The target is a rhodanese domain-containing protein from Veronia. Its site combines the helical stretch around an exposed aspartate with neighbouring strands, loops and a second helix.

Target sequence: MLLTSNEIVEKAKVRIKEVDAQDFLLNMDKYVVIDVREKNELDDGYIDGSVHIPRGTLEMNILKLLSDTLKVTNIEHQPIMLYCRTGARSALSADALQGMGFKEVYSLAGGFKKWQELDYPTVSKK

The binder is a nanobody, numbered sequentially along its chain rather than by an antibody scheme.

Starting sequence: QVQLVETGGGLVQTGGSLRLSCKASGRTSSIRFVGWFRQAPGKERDFVAKIHWELGLPTYADSVKGRFTISRDNASNMVYLLMNNLKPEDTAVYYCAAAAFRYVDGIGGLAEYYWGQGTQVTVSS

A model of the two together, with the target as the first chain:
């Protein structure tokens, strides 16, 4: 029997940690923030300071980002905040990164949609 | 490069009040938080309060809630810490700190922290 997308997302959410938008806003300086949306979704804005890595290439690029680009010294324990539009793709992403051995991985509950609904700061178009 | 300069420290009696000021200058557009930490003799530097730069939303350590108020003045790049009902255990060097996002080749990244030189607050019995 096939699982629906909602079912696999809810299973991932049981295994991963979600952070609500207000807690994230007040503590953004703690995280490497990764936007896992598709490139065209950024046309409507994004969270300042985020790194864009689409969901489909996340696992292949995350270590290069942390090691080579950002020069993080304790990669396994670096807090990582993942977000997408609603929190579904980022929950799946957090689950995948935990499977790789990352110890401090989080998904933004409600995603960019909730962030915008709360009128929190965004950056438009680079 | 962000520069932070604290003023307003001094000697005060138990129950008294002081207001600390922190002037931010330099590349202030990258600042996302400004806050206060303190270090008592022989102890580690402890968080006191911080304020979200753009939104003005404060966060406080439990030990100072209800007594201290952090605020900022958008026009002057100033951050203030109003300290009321001071106690001897509040005696410390108080440091202003800023968290600024650093970008590598236009790519987002980790916050970088900048510190002031500190200002002494002494609360006598």
């Amino acid at each position: 029997m096939l699982l629906t997308s909602n079912e696999i997302v809810e299973k991932a959410k049981v295994r991963i940690k979600e952070v609500d938008a207000q807690d994230f806003l007040l503590n953004m300086d703690k995280y490497v923030v990764i936007d896992v949306r598709e490139k065209n979704e950024l046309d409507d804005g994004y969270i300042d300071g985020s790194v864009h890595i689409p969901r489909g290439t996340l696992e292949m690029n995350i270590l290069k980002l942390l090691s080579d680009t950002l020069k993080v010294t304790n990669i396994e324990h670096q807090p990582i905040m993942l977000y997408c539009r609603t929190g579904a793709r980022s929950a799946l992403s957090a689950d995948a990164l935990q499977g790789m051995g990352f110890k401090e991985v989080y998904s933004l509950a409600g995603g960019f949609k909730k962030w915008q609904e709360l009128d929190y700061p965004t950056v438009s178009k680079k | 490069q962000v520069q932070l300069v604290e003023t307003g420290g001094g000697l005060v009696q138990t129950g008294g009040s002081l207001r600390l000021s922190c002037k931010a200058s330099g590349r202030t557009s990258s600042i996302r938080f400004v806050g206060w930490f303190r270090q008592a003799p022989g102890k580690e530097r402890d968080f006191v309060a911080k304020i979200h730069w753009e939104l003005g939303l404060p966060t406080y350590a439990d030990s100072v809630k209800g007594r201290f108020t952090i605020s900022r003045d958008n026009a002057s790049n100033m951050v203030y810490l109003l300290m009321n009902n001071l106690k001897p255990e509040d005696t410390a060097v108080y440091y202003c700190a800023a968290a600024a996002f650093r970008y590598v080749d236009g790519i987002g990244g980790l916050a970088e922290y900048y510190w002031g030189q500190g200002t002494q607050v002494t609360v006598s019995s």

All structures and binding changes here come from a model's assessment of each variant's interface, not from measurement. The starting design is the current lead until a variant improves on it.

Q: Is L55Y predicted to outperform the starting design at binding?

A: No, it underperforms. The binder's Leu55, in CDR2, rests against the target's Leu25 and Pro121. Tyrosine keeps only Pro121, suggesting that leucine fits this hydrophobic patch better.

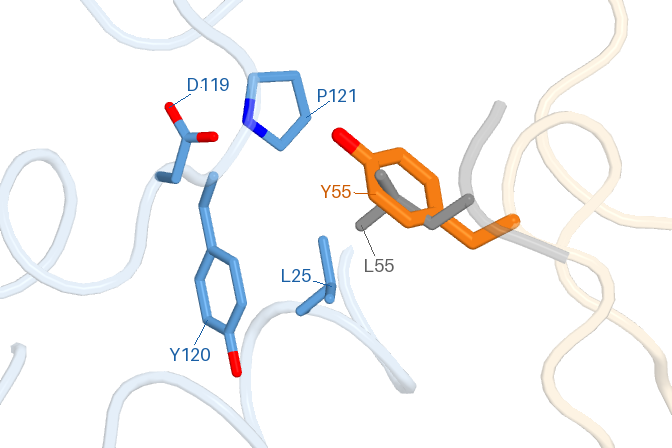
L55Y near target Leu25 and Pro121, with the old side chain gray, the new one orange and target residues blue. Dashes in these pictures mark polar contacts in a single prediction; the text goes by what most predictions agree on, which may be fewer bonds.

Q: Would K50N+T59Y be expected to mature affinity?

A: No, predicted affinity erodes sharply, and the model cannot place the binder reliably. In CDR2, Thr59 only grazes the target, whereas Lys50 forms a salt bridge with target Asp29 and hydrogen bonds to Asn27 and the Leu26 backbone. Losing that charge is a plausible cause, though neither mutation is isolated.

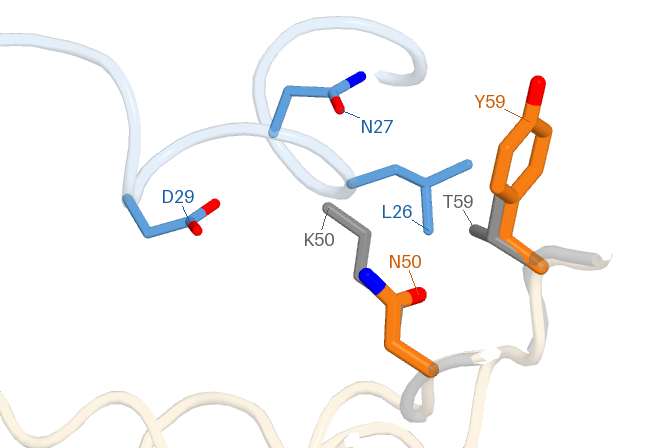
K50N+T59Y laid onto the earlier pose, near target Leu26, Asn27 and Asp29.

Q: Does predicted binding rise after G108S?

A: No, it stays flat. The binder's Gly108, in CDR3, skims the surface around target Gly49. Serine settles against Gly49, apparently small enough to fit but adding little.

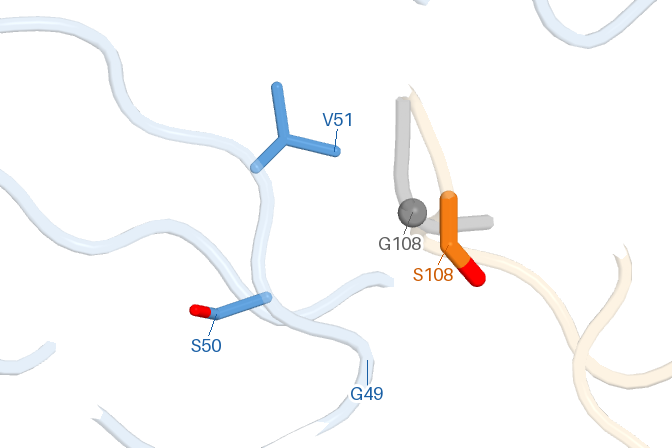
G108S beside target Gly49, Ser50 and Val51.

Q: Does L110Q+Y113H sacrifice predicted binding strength?

A: Yes, heavily, and no dependable pose emerges. In the lead's CDR3, Leu110 touches target Val32 and Tyr113 hydrogen-bonds to Asp29. Polar glutamine may suit a hydrophobic spot poorly, or shorter histidine may miss Asp29; the pair cannot distinguish these.

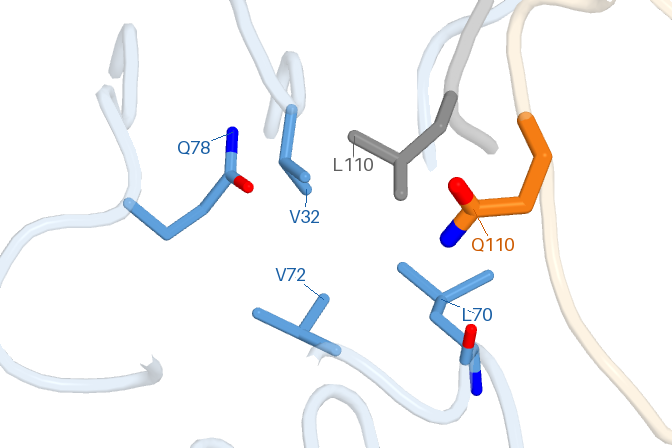
L110Q laid onto the earlier pose, near target Val32, Leu70 and Val72.

Q: How does F101L alter the modelled interaction?

A: It is enhanced. The binder's Phe101, in CDR3, lies against target Met28, Asp29 and Gly49. Leucine sits against Asp48 and Gly49 instead, and binder Arg32 gains a hydrogen bond to the Asp48 backbone. The smaller side chain may let the loops seat better. This variant becomes the current lead.

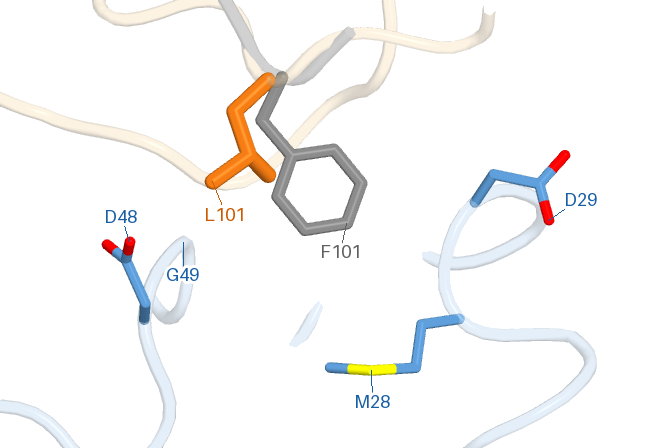
F101L among target Met28, Asp29, Asp48 and Gly49.

Q: What does E54Q+V104I do to the complex's predicted strength?

A: Nothing notable. In CDR2, glutamine touches target Pro121 just as glutamate does, so the charge seems unimportant. In CDR3, isoleucine makes looser contact with target Thr69 than valine, at no evident cost.

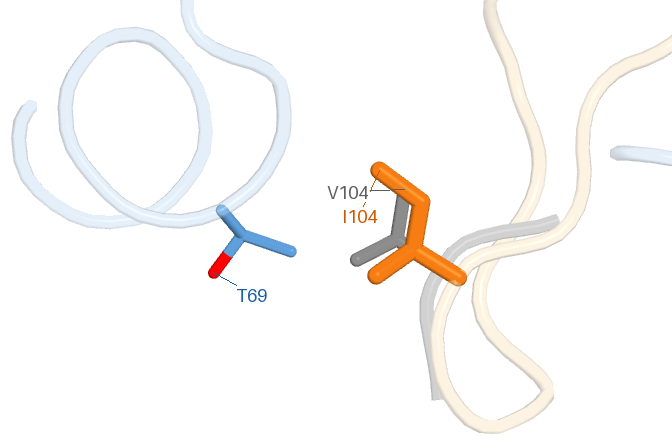
V104I next to target Thr69.

Q: Is A111P predicted to outperform the current lead?

A: No, they perform alike. The binder's Ala111, in CDR3, contacts target Asp29, while proline contacts Tyr31 and Val32. Other CDR3 contacts come and go, perhaps cancelling out.

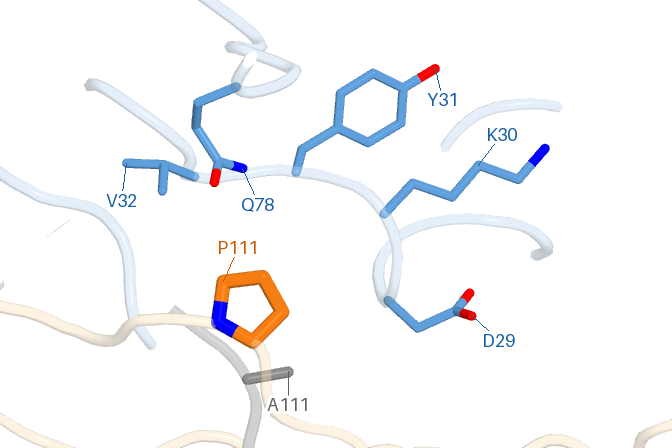
A111P beside target Asp29, Tyr31 and Val32.

Q: Would R102Y+G108F be expected to mature affinity?

A: No, predicted affinity drops steeply. In CDR3, Arg102 brushes target Leu70, but tyrosine finds no lasting contact. Phenylalanine at 108 merely skims target Val51 and His52, while binder Ile107 loses Val51 and Leu101 loses Gly49. The added bulk may displace the loop, though either mutation could be responsible.

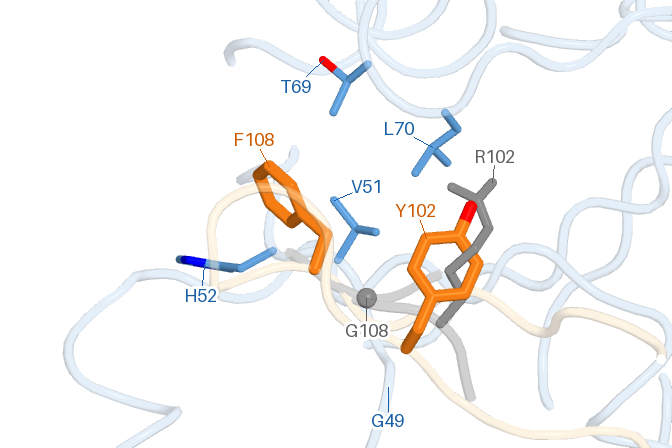
R102Y+G108F near target Gly49, Val51, His52 and Leu70.

Q: Does predicted binding rise after K50R+A111I?

A: No, it falls a long way, leaving the pose uncertain. Both original binder residues contact target Asp29. Arginine keeps the charge but may not fit lysine's hydrogen-bonding geometry, and branched isoleucine may crowd alanine's place. Their effects cannot be separated.

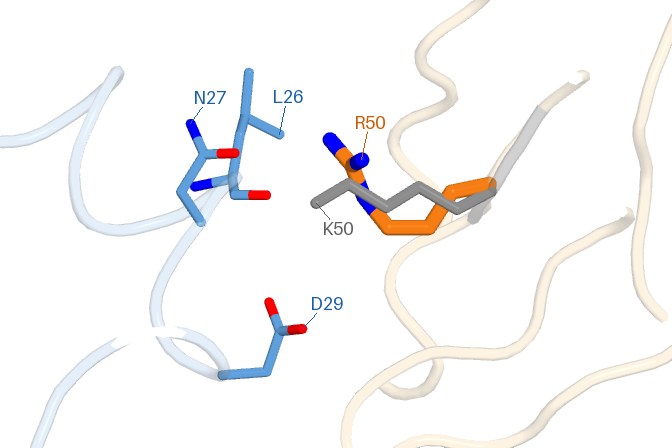
K50R laid onto the earlier pose, near target Leu26, Asn27 and Asp29.

Q: Does L110V+A111P sacrifice predicted binding strength?

A: No, strength improves. Binder position 110 trades target Val32 for Leu70 and Val72, while proline moves from alanine's Asp29 contact to Lys30, Tyr31 and Val32. Since A111P alone is neutral, valine probably supplies the gain, by itself or with proline, by fitting this hydrophobic patch. This variant becomes the current lead.

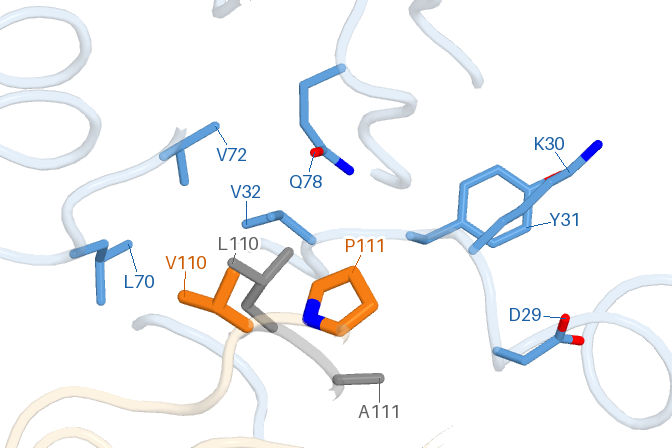
L110V+A111P against target Lys30, Tyr31, Val32, Leu70 and Val72.

Q: How does E54Q alter the modelled interaction?

A: It leaves it essentially unaltered. The binder's Glu54 now has no consistent partner. Glutamine restores contact with target Pro121, which apparently counts for little.

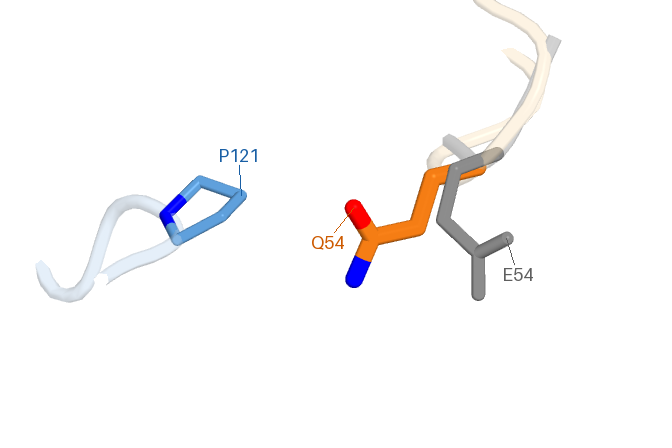
E54Q beside target Pro121.

Q: What does R102V do to the complex's predicted strength?

A: It weakens it. In the current lead, Arg102 hydrogen-bonds to the backbone of target Leu70. Valine's short, nonpolar side chain cannot do so, and binder Ile107 and Val110 lose Leu70 and Val72 respectively. Arginine thus seems to hold CDR3 against this patch.

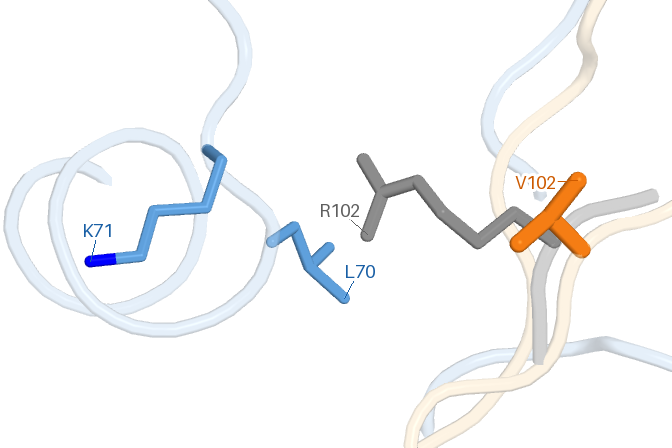
R102V near target Leu70 and Lys71.

Q: Is Y113W predicted to outperform the current lead?

A: No, they are about level. The binder's Tyr113 hydrogen-bonds to the backbone of target Asp29, whereas tryptophan leans against that residue. Its broader ring may make up for the lost bond.

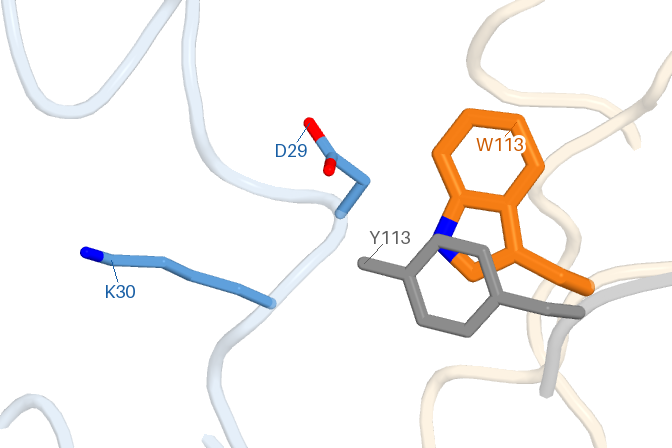
Y113W beside target Asp29 and Lys30.

Q: Would F33Y+Y113W be expected to mature affinity?

A: No, predicted affinity erodes badly. With Y113W neutral alone, suspicion falls on F33Y in CDR1. Phenylalanine nestles against target Leu26, Met28 and Asp29; tyrosine adds hydrogen bonds to the backbone of Leu25, Asn27 and Met28. However, binder Lys50 loses its bond to Asn27 and Arg102 its bond to Leu70, so accommodating the hydroxyl may distort the interface.

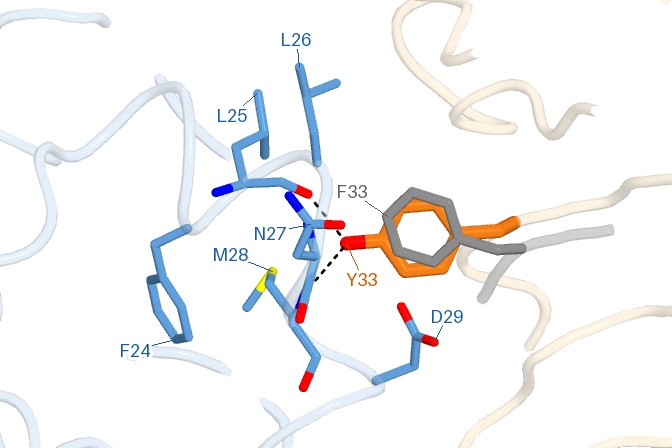
F33Y among target Leu25, Leu26, Asn27, Met28 and Asp29.

Q: Does predicted binding rise after F33H+P111V?

A: No, it falls sharply. Histidine hydrogen-bonds to target Asp29 but gives up Leu26 and Met28, and valine swaps proline's Lys30, Tyr31 and Val32 contacts for Asp29. The binder's Arg32 now pairs with Asp29, while Lys50 loses its salt bridge. Either mutation could drive this rearrangement.

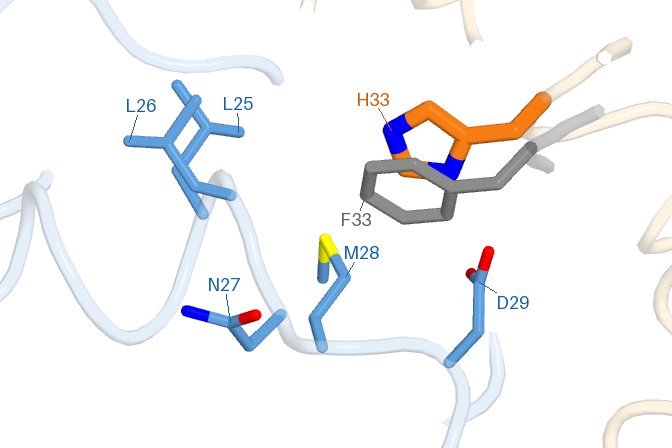
F33H near target Leu26, Met28 and Asp29.

Q: Does R102V+P111K sacrifice predicted binding strength?

A: Yes, strength is lost. Valine again forfeits the bond to target Leu70, and lysine leaves proline's contacts to touch Asp29 without a salt bridge. R102V alone is also a plain loss, so lysine offers no rescue and its own cost is unclear.

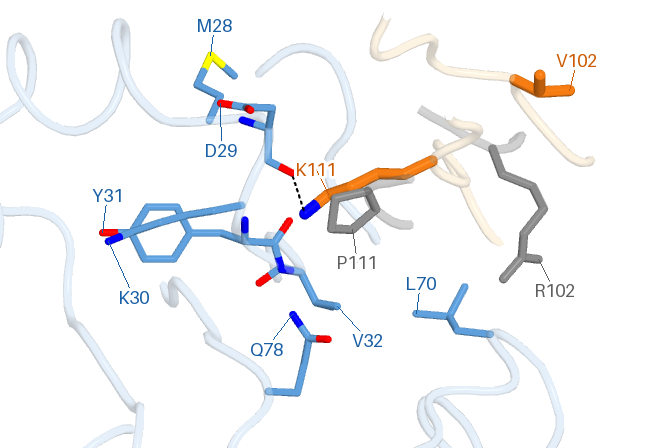
R102V+P111K near target Asp29, Tyr31, Val32 and Leu70.

Q: How does R32L+E54Q alter the modelled interaction?

A: It is enhanced. The binder's Arg32, in CDR1, now only grazes target Met28 and Asp48, whereas leucine sits against Asp29. Gln54 regains Pro121, but E54Q alone is neutral, pointing to R32L. Replacing a loosely engaged charge may tighten the fit, as binder Pro111 and Tyr113 also close on Asp29. This variant becomes the current lead.

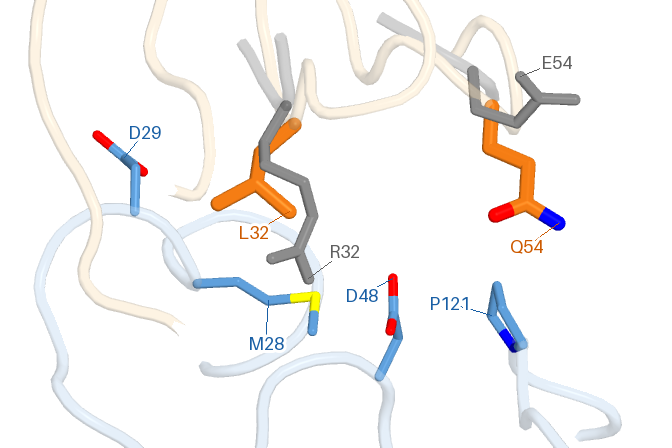
R32L+E54Q near target Met28, Asp29, Asp48 and Pro121.

Q: What does L32I+K50E do to the complex's predicted strength?

A: It weakens it greatly, and the model settles on no trustworthy pose. Glutamate would put a negative charge where binder Lys50 pairs with target Asp29. Repulsion seems a likelier cause than reshaping Leu32's contact with Asp29, though neither mutation is tested alone.

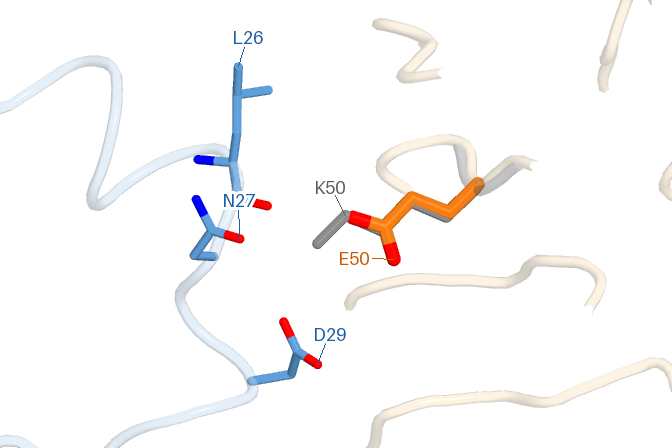
K50E laid onto the earlier pose, near target Leu26, Asn27 and Asp29.

The best design overall carries R32L+E54Q+F101L+L110V+A111P. Its predicted binding is far better than the starting design's, and its interface is modelled with confidence.

Final sequence: QVQLVETGGGLVQTGGSLRLSCKASGRTSSILFVGWFRQAPGKERDFVAKIHWQLGLPTYADSVKGRFTISRDNASNMVYLLMNNLKPEDTAVYYCAAAALRYVDGIGGVPEYYWGQGTQVTVSS

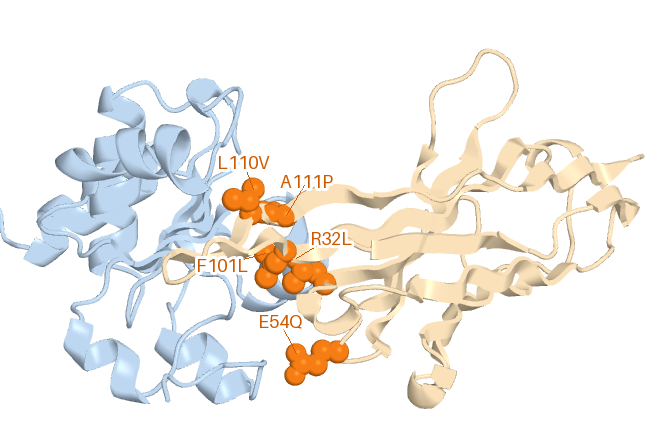
The final complex, with the target pale blue, the binder pale orange and side chains that differ from the start as orange spheres.

The predictions favor a binder built around target Asp29, with Lys50 supplying the salt bridge and Leu32, Phe33, Ala99, Pro111 and an aromatic residue at 113 surrounding it. Target Leu25 and Pro121 suit leucine at binder position 55. The patch formed by target Val32, Leu70 and Val72 suits compact, hydrophobic Val110, with Arg102 bonding to the Leu70 backbone. Binder Tyr103 hydrogen-bonds to target Asp48, and leucine is preferred over phenylalanine at 101.

The predictions argue against tyrosine at binder position 55 and against shortening Arg102 to valine. On evidence from paired mutations only, they also discourage replacing Lys50, putting polar rings at 33, adding bulk at 108 or making 110 polar. Extra hydrogen bonds appear to be a poor trade when they disturb those already in place.